# Designing an antibody against ribosome-binding factor A

The target is ribosome-binding factor A from an unclassified gammaproteobacterium, a protein that helps the small ribosomal subunit mature. The site spans a face of its beta sheet and the neighbouring helices.

Target sequence: MAKEFSRSRRVADLIQRELAGLIQRDIQDHDLGMVTLSTIDVSPDLKNAKVFFTCIGNTATLEQVVVRLNAHIGQFRHELSKTLILRSVPKLKFVYDYSLDRANKLTSLIDSLHIDASDTEQNPDQQD

Starting antibody Fv: VH: QVQLKQSGPGLVQPSQSLSITCTVSGFEIEMEDFHWVRQSPGKGLEWLGLIRHFGKKAYSPAFISRLSISEDNSKSQVFFKMNSLQADDTAIYFCARIDEELPGRGLVYWGQGTSVTVSS VL: DIVMTQSQKFMSTTVGDRVSITCKASQNVDNLLAWYQQKPGQSPKLLIYSASSRLTGVPDRFTGSGSGTDFTLTISNMQSEDLADYFCQQSYDDSLYTFGGGTKLEIK

The two are predicted to dock like this:
Amino acid sequence: MAKEFSRSRRVADLIQRELAGLIQRDIQDHDLGMVTLSTIDVSPDLKNAKVFFTCIGNTATLEQVVVRLNAHIGQFRHELSKTLILRSVPKLKFVYDYSLDRANKLTSLIDSLHIDASDTEQNPDQQD
Amino acid sequence: QVQLKQSGPGLVQPSQSLSITCTVSGFEIEMEDFHWVRQSPGKGLEWLGLIRHFGKKAYSPAFISRLSISEDNSKSQVFFKMNSLQADDTAIYFCARIDEELPGRGLVYWGQGTSVTVSS
Amino acid sequence: DIVMTQSQKFMSTTVGDRVSITCKASQNVDNLLAWYQQKPGQSPKLLIYSASSRLTGVPDRFTGSGSGTDFTLTISNMQSEDLADYFCQQSYDDSLYTFGGGTKLEIK
Repeated sequence: MAKEFSRSRRVADLIQRELAGLIQRDIQDHDLGMVTLSTIDVSPDLKNAKVFFTCIGNTATLEQVVVRLNAHIGQFRHELSKTLILRSVPKLKFVYDYSLDRANKLTSLIDSLHIDASDTEQNPDQQD
Repeated sequence: QVQLKQSGPGLVQPSQSLSITCTVSGFEIEMEDFHWVRQSPGKGLEWLGLIRHFGKKAYSPAFISRLSISEDNSKSQVFFKMNSLQADDTAIYFCARIDEELPGRGLVYWGQGTSVTVSS
Repeated sequence: DIVMTQSQKFMSTTVGDRVSITCKASQNVDNLLAWYQQKPGQSPKLLIYSASSRLTGVPDRFTGSGSGTDFTLTISNMQSEDLADYFCQQSYDDSLYTFGGGTKLEIK
């Protein structure tokens, strides 16, 4: 039996691509750091979307980042309505992705330890 | 104001099923996760399970064989059912929610609790 | 399962004292730890999330600290309304939350 592709997954992919661009271009609050979308879950009725994200280099607290991103929902939905051909744009809610955050931090730690045994010179760049 | 109101019977006979309804008011319920927790003198606070946004579920391994959580989003209700109750299931049962605008996943909203006694 | 241990089940105190309640996790939980206050006949009330962040409305005398495996809730200038049970809880495993056994504050 072949897998069926859900309409909600297709809508999630569309939103993720467009929303990532909006965040990159339209976020003027440098305290949020670099916000990266990980996944978007869209409800079967296409009315709701949970947007999972991480951030790097934020000077604001994580609570403030979550609150400030969610304050932009109206702006994001408005911009999405201009570029997506959807009957209606889902409600958005930004939620921090602790699973991806842990994976990213482990990867960065491994990179910062730099393989002194591997002859690779360590780059002094900050991890974030 | 978000309020979680619980209903259900307080006295249950051994081996019977317990059913509790948690009704949410004063807030849009769209995408929050609902948790169930019980409290007993012998075991303190025990997490029982949750229903996530869009209907996915997770149950504590200790209860998975006899616990069922479901929802009716049109009525803003979450349902808890536990089968085959024994005396050590005597406890206060709570529904609870996180506030996903907070990063810590703390249970911010709690129902008033349903005191359940398992006796003849 | 991540076991949360509050080694002191009872603590005697007086109004005005500084009280510290400890909680130890059996493995790293980062800062994904919450503290709850519970008074008789009431539901638990969230005080501290993310190990050290106070929920809106919680008095400044409540301070959470620690990360990883060792956590502390400190009540400075203890008040009579602070006499309650206190529980820690990890949310690091979002499919199996676990709670500490609780610490009851009592009058000396």

Numbering runs sequentially along each chain. All structures and binding effects here are computed rather than measured. Each variant is built on and compared with the incumbent, the best design so far.

## 1. Heavy-chain F54V

Would the F54V variant bind weaker than the incumbent, or stronger? Much weaker, the prediction says. Phe54 in CDR-H2 lies against target Asp41, Val42, Ser43 and Asn48. With valine, no reliable pose emerges, perhaps because a short side chain cannot cover that patch.

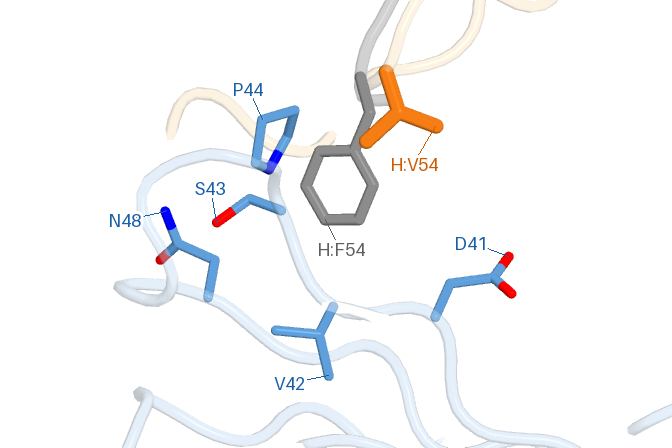
Heavy-chain F54V laid onto the earlier pose near target Asp41, Val42, Ser43 and Asn48, with the old side chain gray, the new one orange and target residues blue. Throughout, dashed lines are the polar contacts of just the one model drawn; the text goes by what most predictions agree on, which may be fewer bonds.

## 2. Heavy-chain M31Q

Quick check on M31Q: gain, loss, or wash? A predicted loss. Met31 in CDR-H1 nestles against target Asn48, Ala49, Lys50 and Lys93, with a backbone hydrogen bond to Lys50. Glutamine only grazes Lys50, and heavy-chain Pro103 loses its backbone bond to target Tyr98. A polar amide seems a poor substitute for methionine's greasy tip.

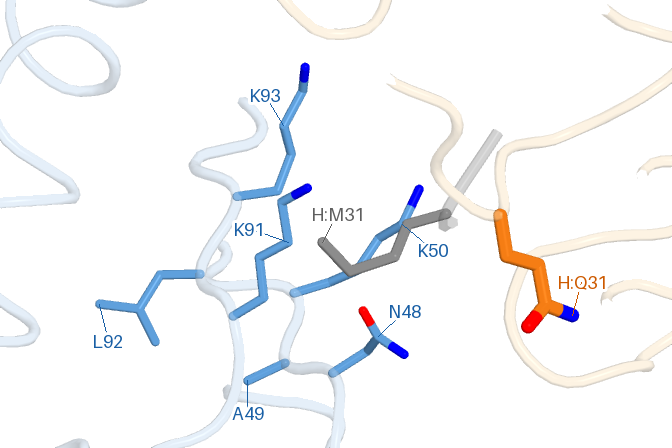
Heavy-chain M31Q near target Asn48, Ala49, Lys50 and Lys93.

## 3. Heavy-chain E28F/L102P

Does E28F/L102P favour binding or disfavour it? Neither, by prediction. Phenylalanine in CDR-H1 gives up Glu28's salt bridge to target Lys91, while proline in CDR-H3 only brushes target Glu63, where Leu102 rested. Either both contacts matter little or the mutations offset each other.

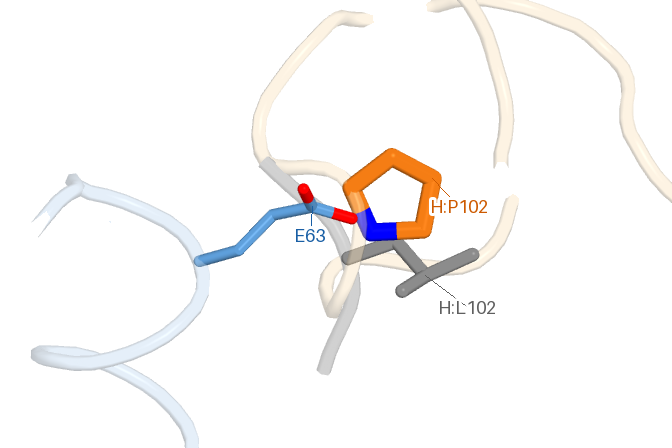
Heavy-chain L102P beside target Glu63.

## 4. Heavy-chain M31Y

Would M31Y weaken or strengthen binding? It is predicted to weaken it greatly. Methionine's contacts around target Lys50 give way to an uncertain pose. A bulky, rigid ring may not fit where a flexible chain does.

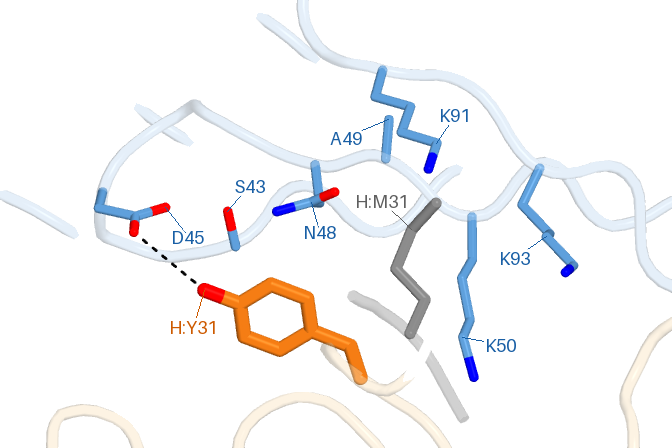
Heavy-chain M31Y near target Asn48, Lys50, Lys91 and Lys93.

## 5. Heavy-chain E28Y

Is E28Y a gain, a loss, or a wash? A computed loss. Tyrosine leans on target Lys91 and hydrogen-bonds to it, replacing the salt bridge. Lost charge pairing may contribute, but cannot be the whole explanation, since E28F/L102P loses it too and holds level.

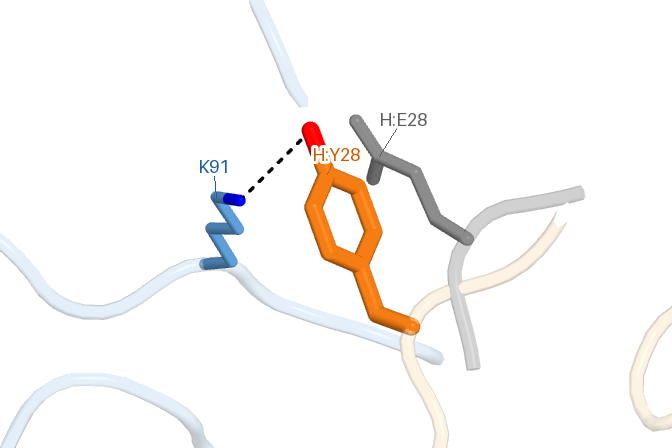
Heavy-chain E28Y beside target Lys91.

## 6. Heavy-chain E100T/L102I

Does E100T/L102I help binding or hinder it? Neither, the model suggests. In CDR-H3, threonine keeps Glu100's contact with target Val95 but trades the Lys50 salt bridge for packing and a hydrogen bond with Lys93. Isoleucine loses hold of target Glu63, while heavy-chain Met31 picks up target Lys91. These exchanges may balance.

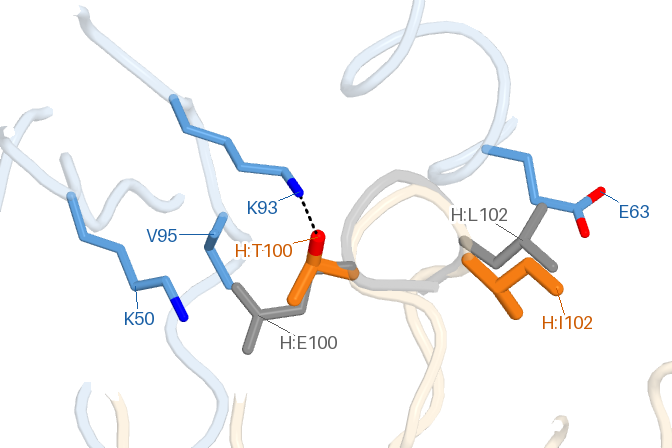
Heavy-chain E100T/L102I with target Lys50, Glu63, Lys93 and Val95.

## 7. Heavy-chain L102M

Would the L102M variant bind weaker or stronger? Probably neither; they are predicted roughly equal. Methionine lets go of target Glu63, suggesting that leucine's nonpolar contact with this acid is worth little.

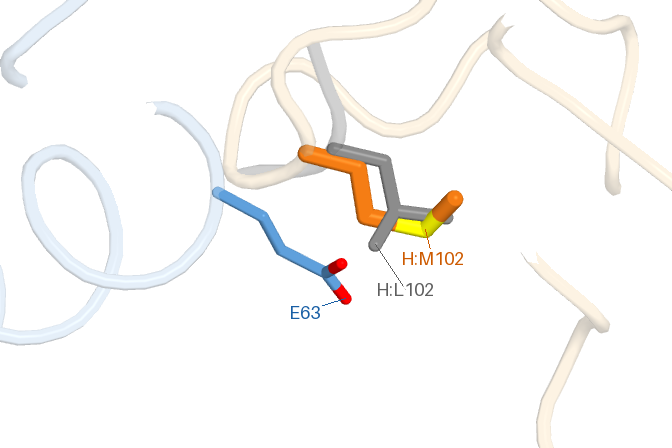
Heavy-chain L102M beside target Glu63.

## 8. Heavy-chain F54N

Quick check on F54N: gain, loss, or wash? A large predicted loss. The ring's packing against target Asp41 through Ser43 and Asn48 gives way to no dependable pose. Polar asparagine fares as badly as nonpolar valine, which points to the ring's broad surface.

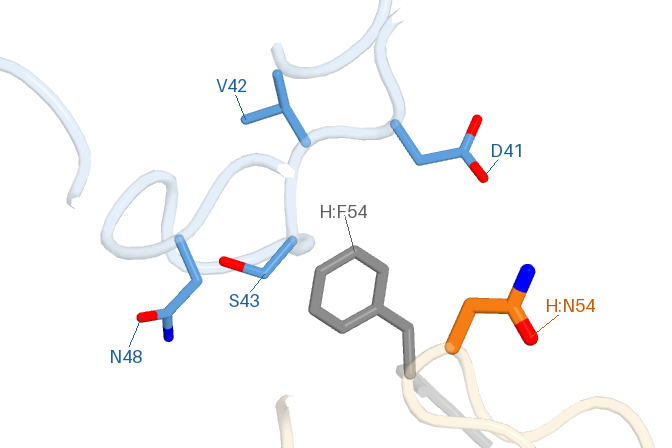
Heavy-chain F54N laid onto the earlier pose near target Asp41, Val42, Ser43 and Asn48.

## 9. Heavy-chain M31H

Does M31H favour binding or disfavour it? It disfavours it in the model. Histidine yields no trustworthy pose, so its contacts are unknown. Like glutamine and tyrosine, it lacks the slim, nonpolar chain that seems to suit the stems of target Lys50 and Lys93.

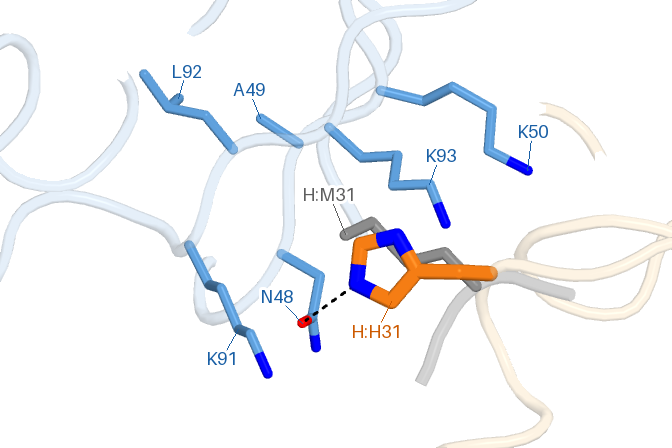
Heavy-chain M31H near target Asn48, Lys50 and Lys93.

## 10. Light-chain Y92K

Would Y92K bind more weakly or more strongly? About equally, by prediction. Tyr92 in CDR-L3 rests on target Arg102, whereas the like-charged lysine finds no lasting partner. Heavy-chain Met31 gains target Lys91. The tyrosine contact appears dispensable here.

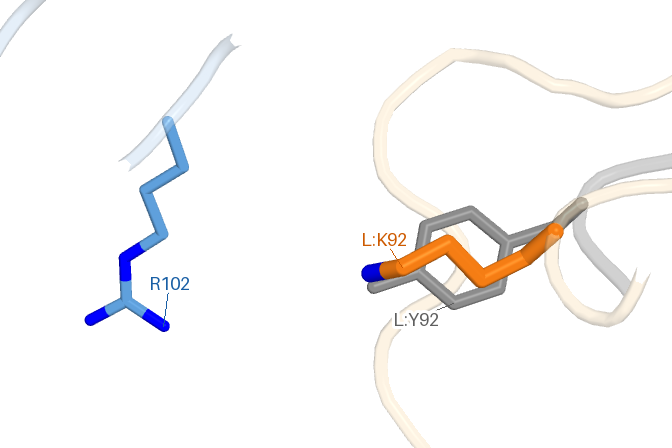
Light-chain Y92K beside target Arg102.

## 11. Heavy-chain F27D/L102N

Is F27D/L102N a gain, a loss, or a wash? A predicted gain, and it becomes the incumbent. Position 27 in CDR-H1 has no stable target contact before or after, and Asn102 only skims target Glu63, where leucine packed. Elsewhere, heavy-chain Met31 gains target Lys91 and heavy-chain Pro103 settles against target Tyr98. The loops may sit better, but neither mutation can be credited alone.

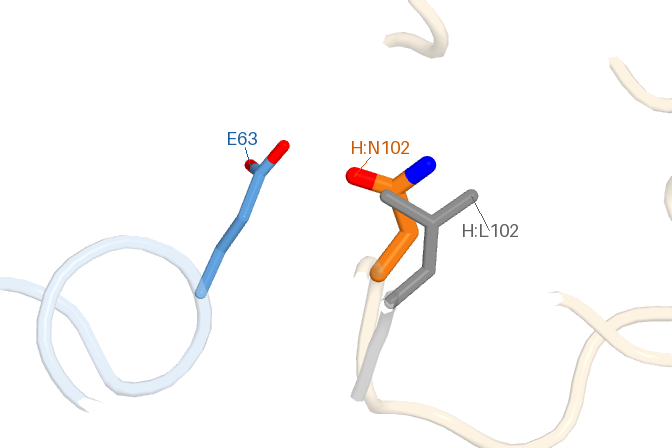
Heavy-chain L102N beside target Glu63.

## 12. Heavy-chain M31F/light-chain L33F

Does heavy-chain M31F/light-chain L33F favour binding or disfavour it? It is predicted to disfavour it. Phe31 keeps methionine's current contacts and adds packing on target Lys50 and Leu92. Heavy-chain His53 gains a hydrogen bond to target Lys50, and heavy-chain Phe54 reaches target Ala49. Light-chain position 33 in CDR-L1 stays off the target. The added contacts do not explain the decline, and either mutation could be responsible.

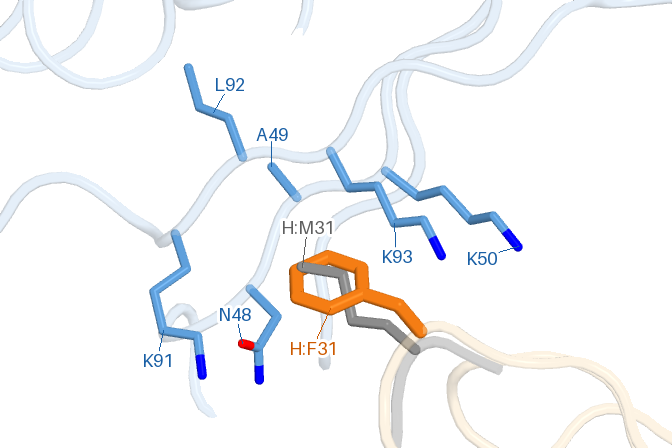
Heavy-chain M31F near target Asn48, Lys50, Lys91, Leu92 and Lys93.

## 13. Light-chain D94E

Would the D94E variant bind weaker than the incumbent, or stronger? Weaker, most likely, going by the model. Both acids in CDR-L3 merely graze target Ser99, so the contacts offer no explanation.

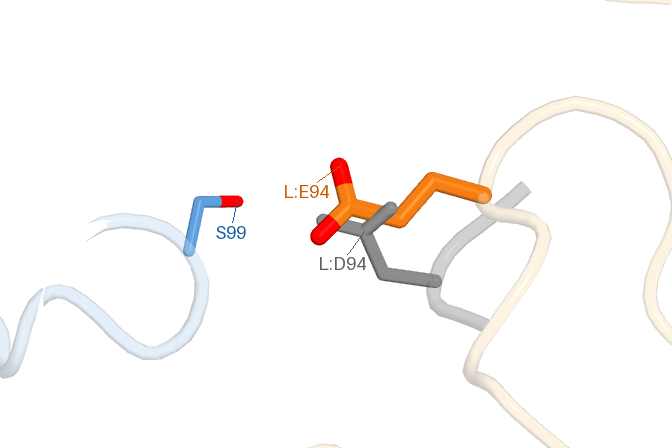
Light-chain D94E beside target Ser99.

## 14. Heavy-chain G106P

Quick check on G106P: gain, loss, or wash? A computed gain, so it joins the incumbent. Neither residue holds a target contact, and heavy-chain Pro103 even loses its packing on target Tyr98. Proline restricts a backbone that glycine leaves flexible, so it may steady CDR-H3 in a useful shape.

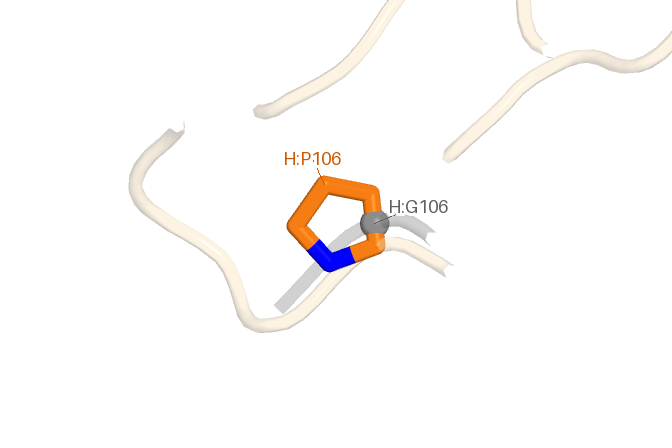
Heavy-chain G106P, with no target residue close enough to draw.

## 15. Heavy-chain E28D/D33N

Does E28D/D33N help binding or hinder it? Neither, it seems from the prediction. In CDR-H1, Asp28 preserves the salt bridge to target Lys91, while neutral Asn33 gives up the one to target Lys50. Heavy-chain Glu100 gains a bridge to target Lys93, which may compensate.

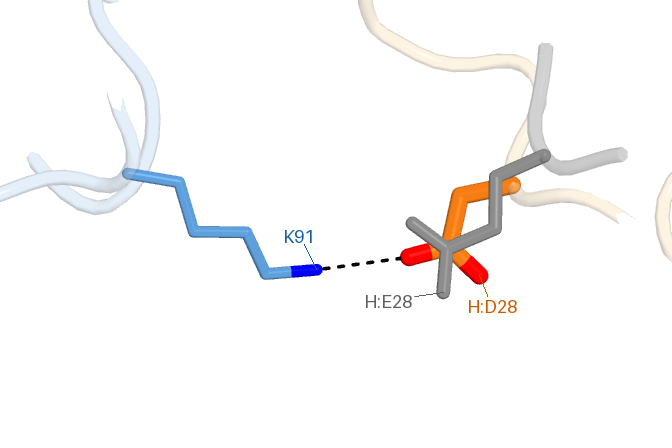
Heavy-chain E28D beside target Lys91.

## 16. Heavy-chain P103I

Would P103I bind weaker or stronger? Stronger, the model says, and it becomes the incumbent. Isoleucine in CDR-H3 keeps proline's contacts with target Leu62 and Glu63 and adds Tyr98, while light-chain framework Tyr49 gains packing on target Glu63. The branched hydrocarbon probably fills the space between Leu62 and Tyr98 better.

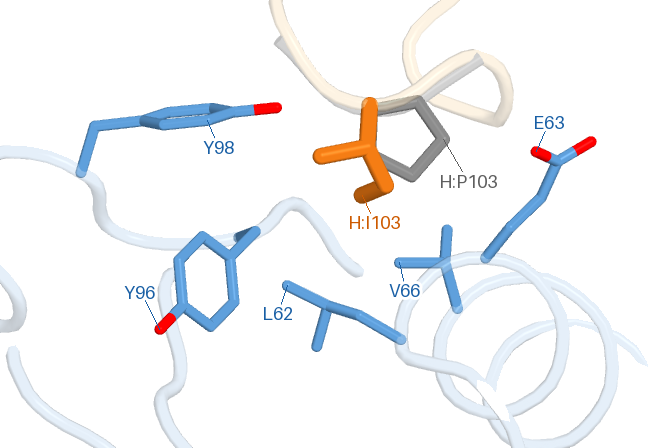
Heavy-chain P103I among target Leu62, Glu63, Val66, Tyr96 and Tyr98.

## 17. Light-chain D94E

On the present incumbent, is D94E a gain, a loss, or a wash? A predicted wash. Asp94 now has no persistent contact, and the longer glutamate only brushes target Tyr98 and Ser99. Its earlier penalty may depend on the surrounding design.

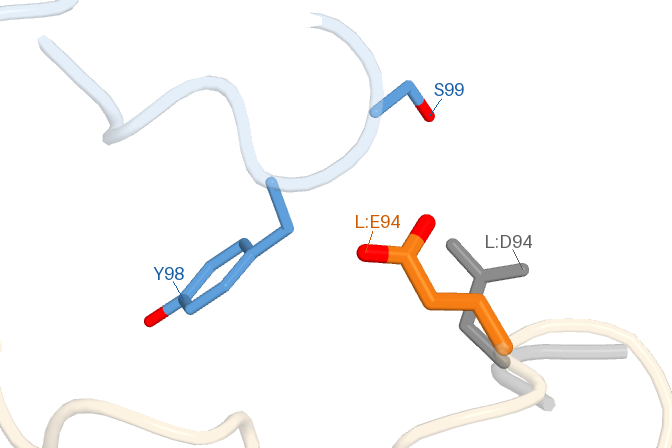
Light-chain D94E near target Tyr98 and Ser99.

## The resulting design

The best design carries heavy-chain F27D/L102N/P103I/G106P and an unchanged light chain. It is predicted to bind far better than the start, with a confidently modelled interface.

Final sequence: VH: QVQLKQSGPGLVQPSQSLSITCTVSGDEIEMEDFHWVRQSPGKGLEWLGLIRHFGKKAYSPAFISRLSISEDNSKSQVFFKMNSLQADDTAIYFCARIDEENIGRPLVYWGQGTSVTVSS VL: DIVMTQSQKFMSTTVGDRVSITCKASQNVDNLLAWYQQKPGQSPKLLIYSASSRLTGVPDRFTGSGSGTDFTLTISNMQSEDLADYFCQQSYDDSLYTFGGGTKLEIK

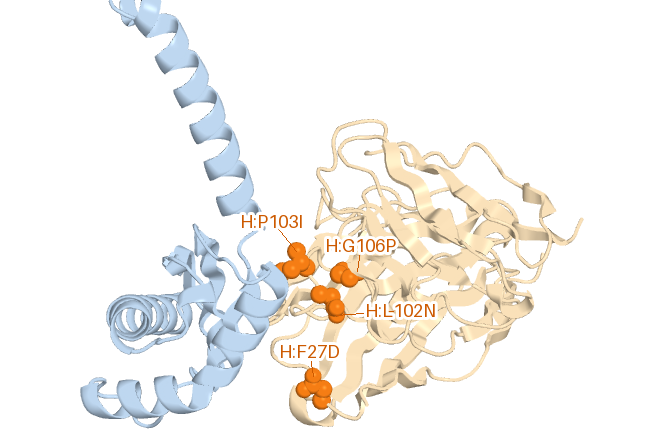
The final complex, with the target pale blue, the binder pale orange and side chains that differ from the start as orange spheres.

## What this target wants

On the sheet, the predictions favour a broad ring at heavy-chain 54, covering target Asp41 through Ser43 and Asn48, and flexible methionine at heavy-chain 31, among target Asn48, Lys91 and Lys93. They disfavour small replacements at 54 and polar or aromatic ones at 31.

Heavy-chain Glu28, Glu32, Asp33 and Glu100 pair with target Lys91, Lys93 and Lys50. Some variants lose a bridge without a predicted cost, though tyrosine at 28 is one to avoid.

At the helices, the predictions favour a branched hydrophobe at heavy-chain 103 against target Leu62 and Tyr98, with proline at 106 probably shaping the loop. Heavy-chain 102 needs no hydrophobic contact, and its asparagine is favoured together with Asp27. Lengthening light-chain Asp94 brings no predicted benefit, and extra contacts alone do not promise a better design.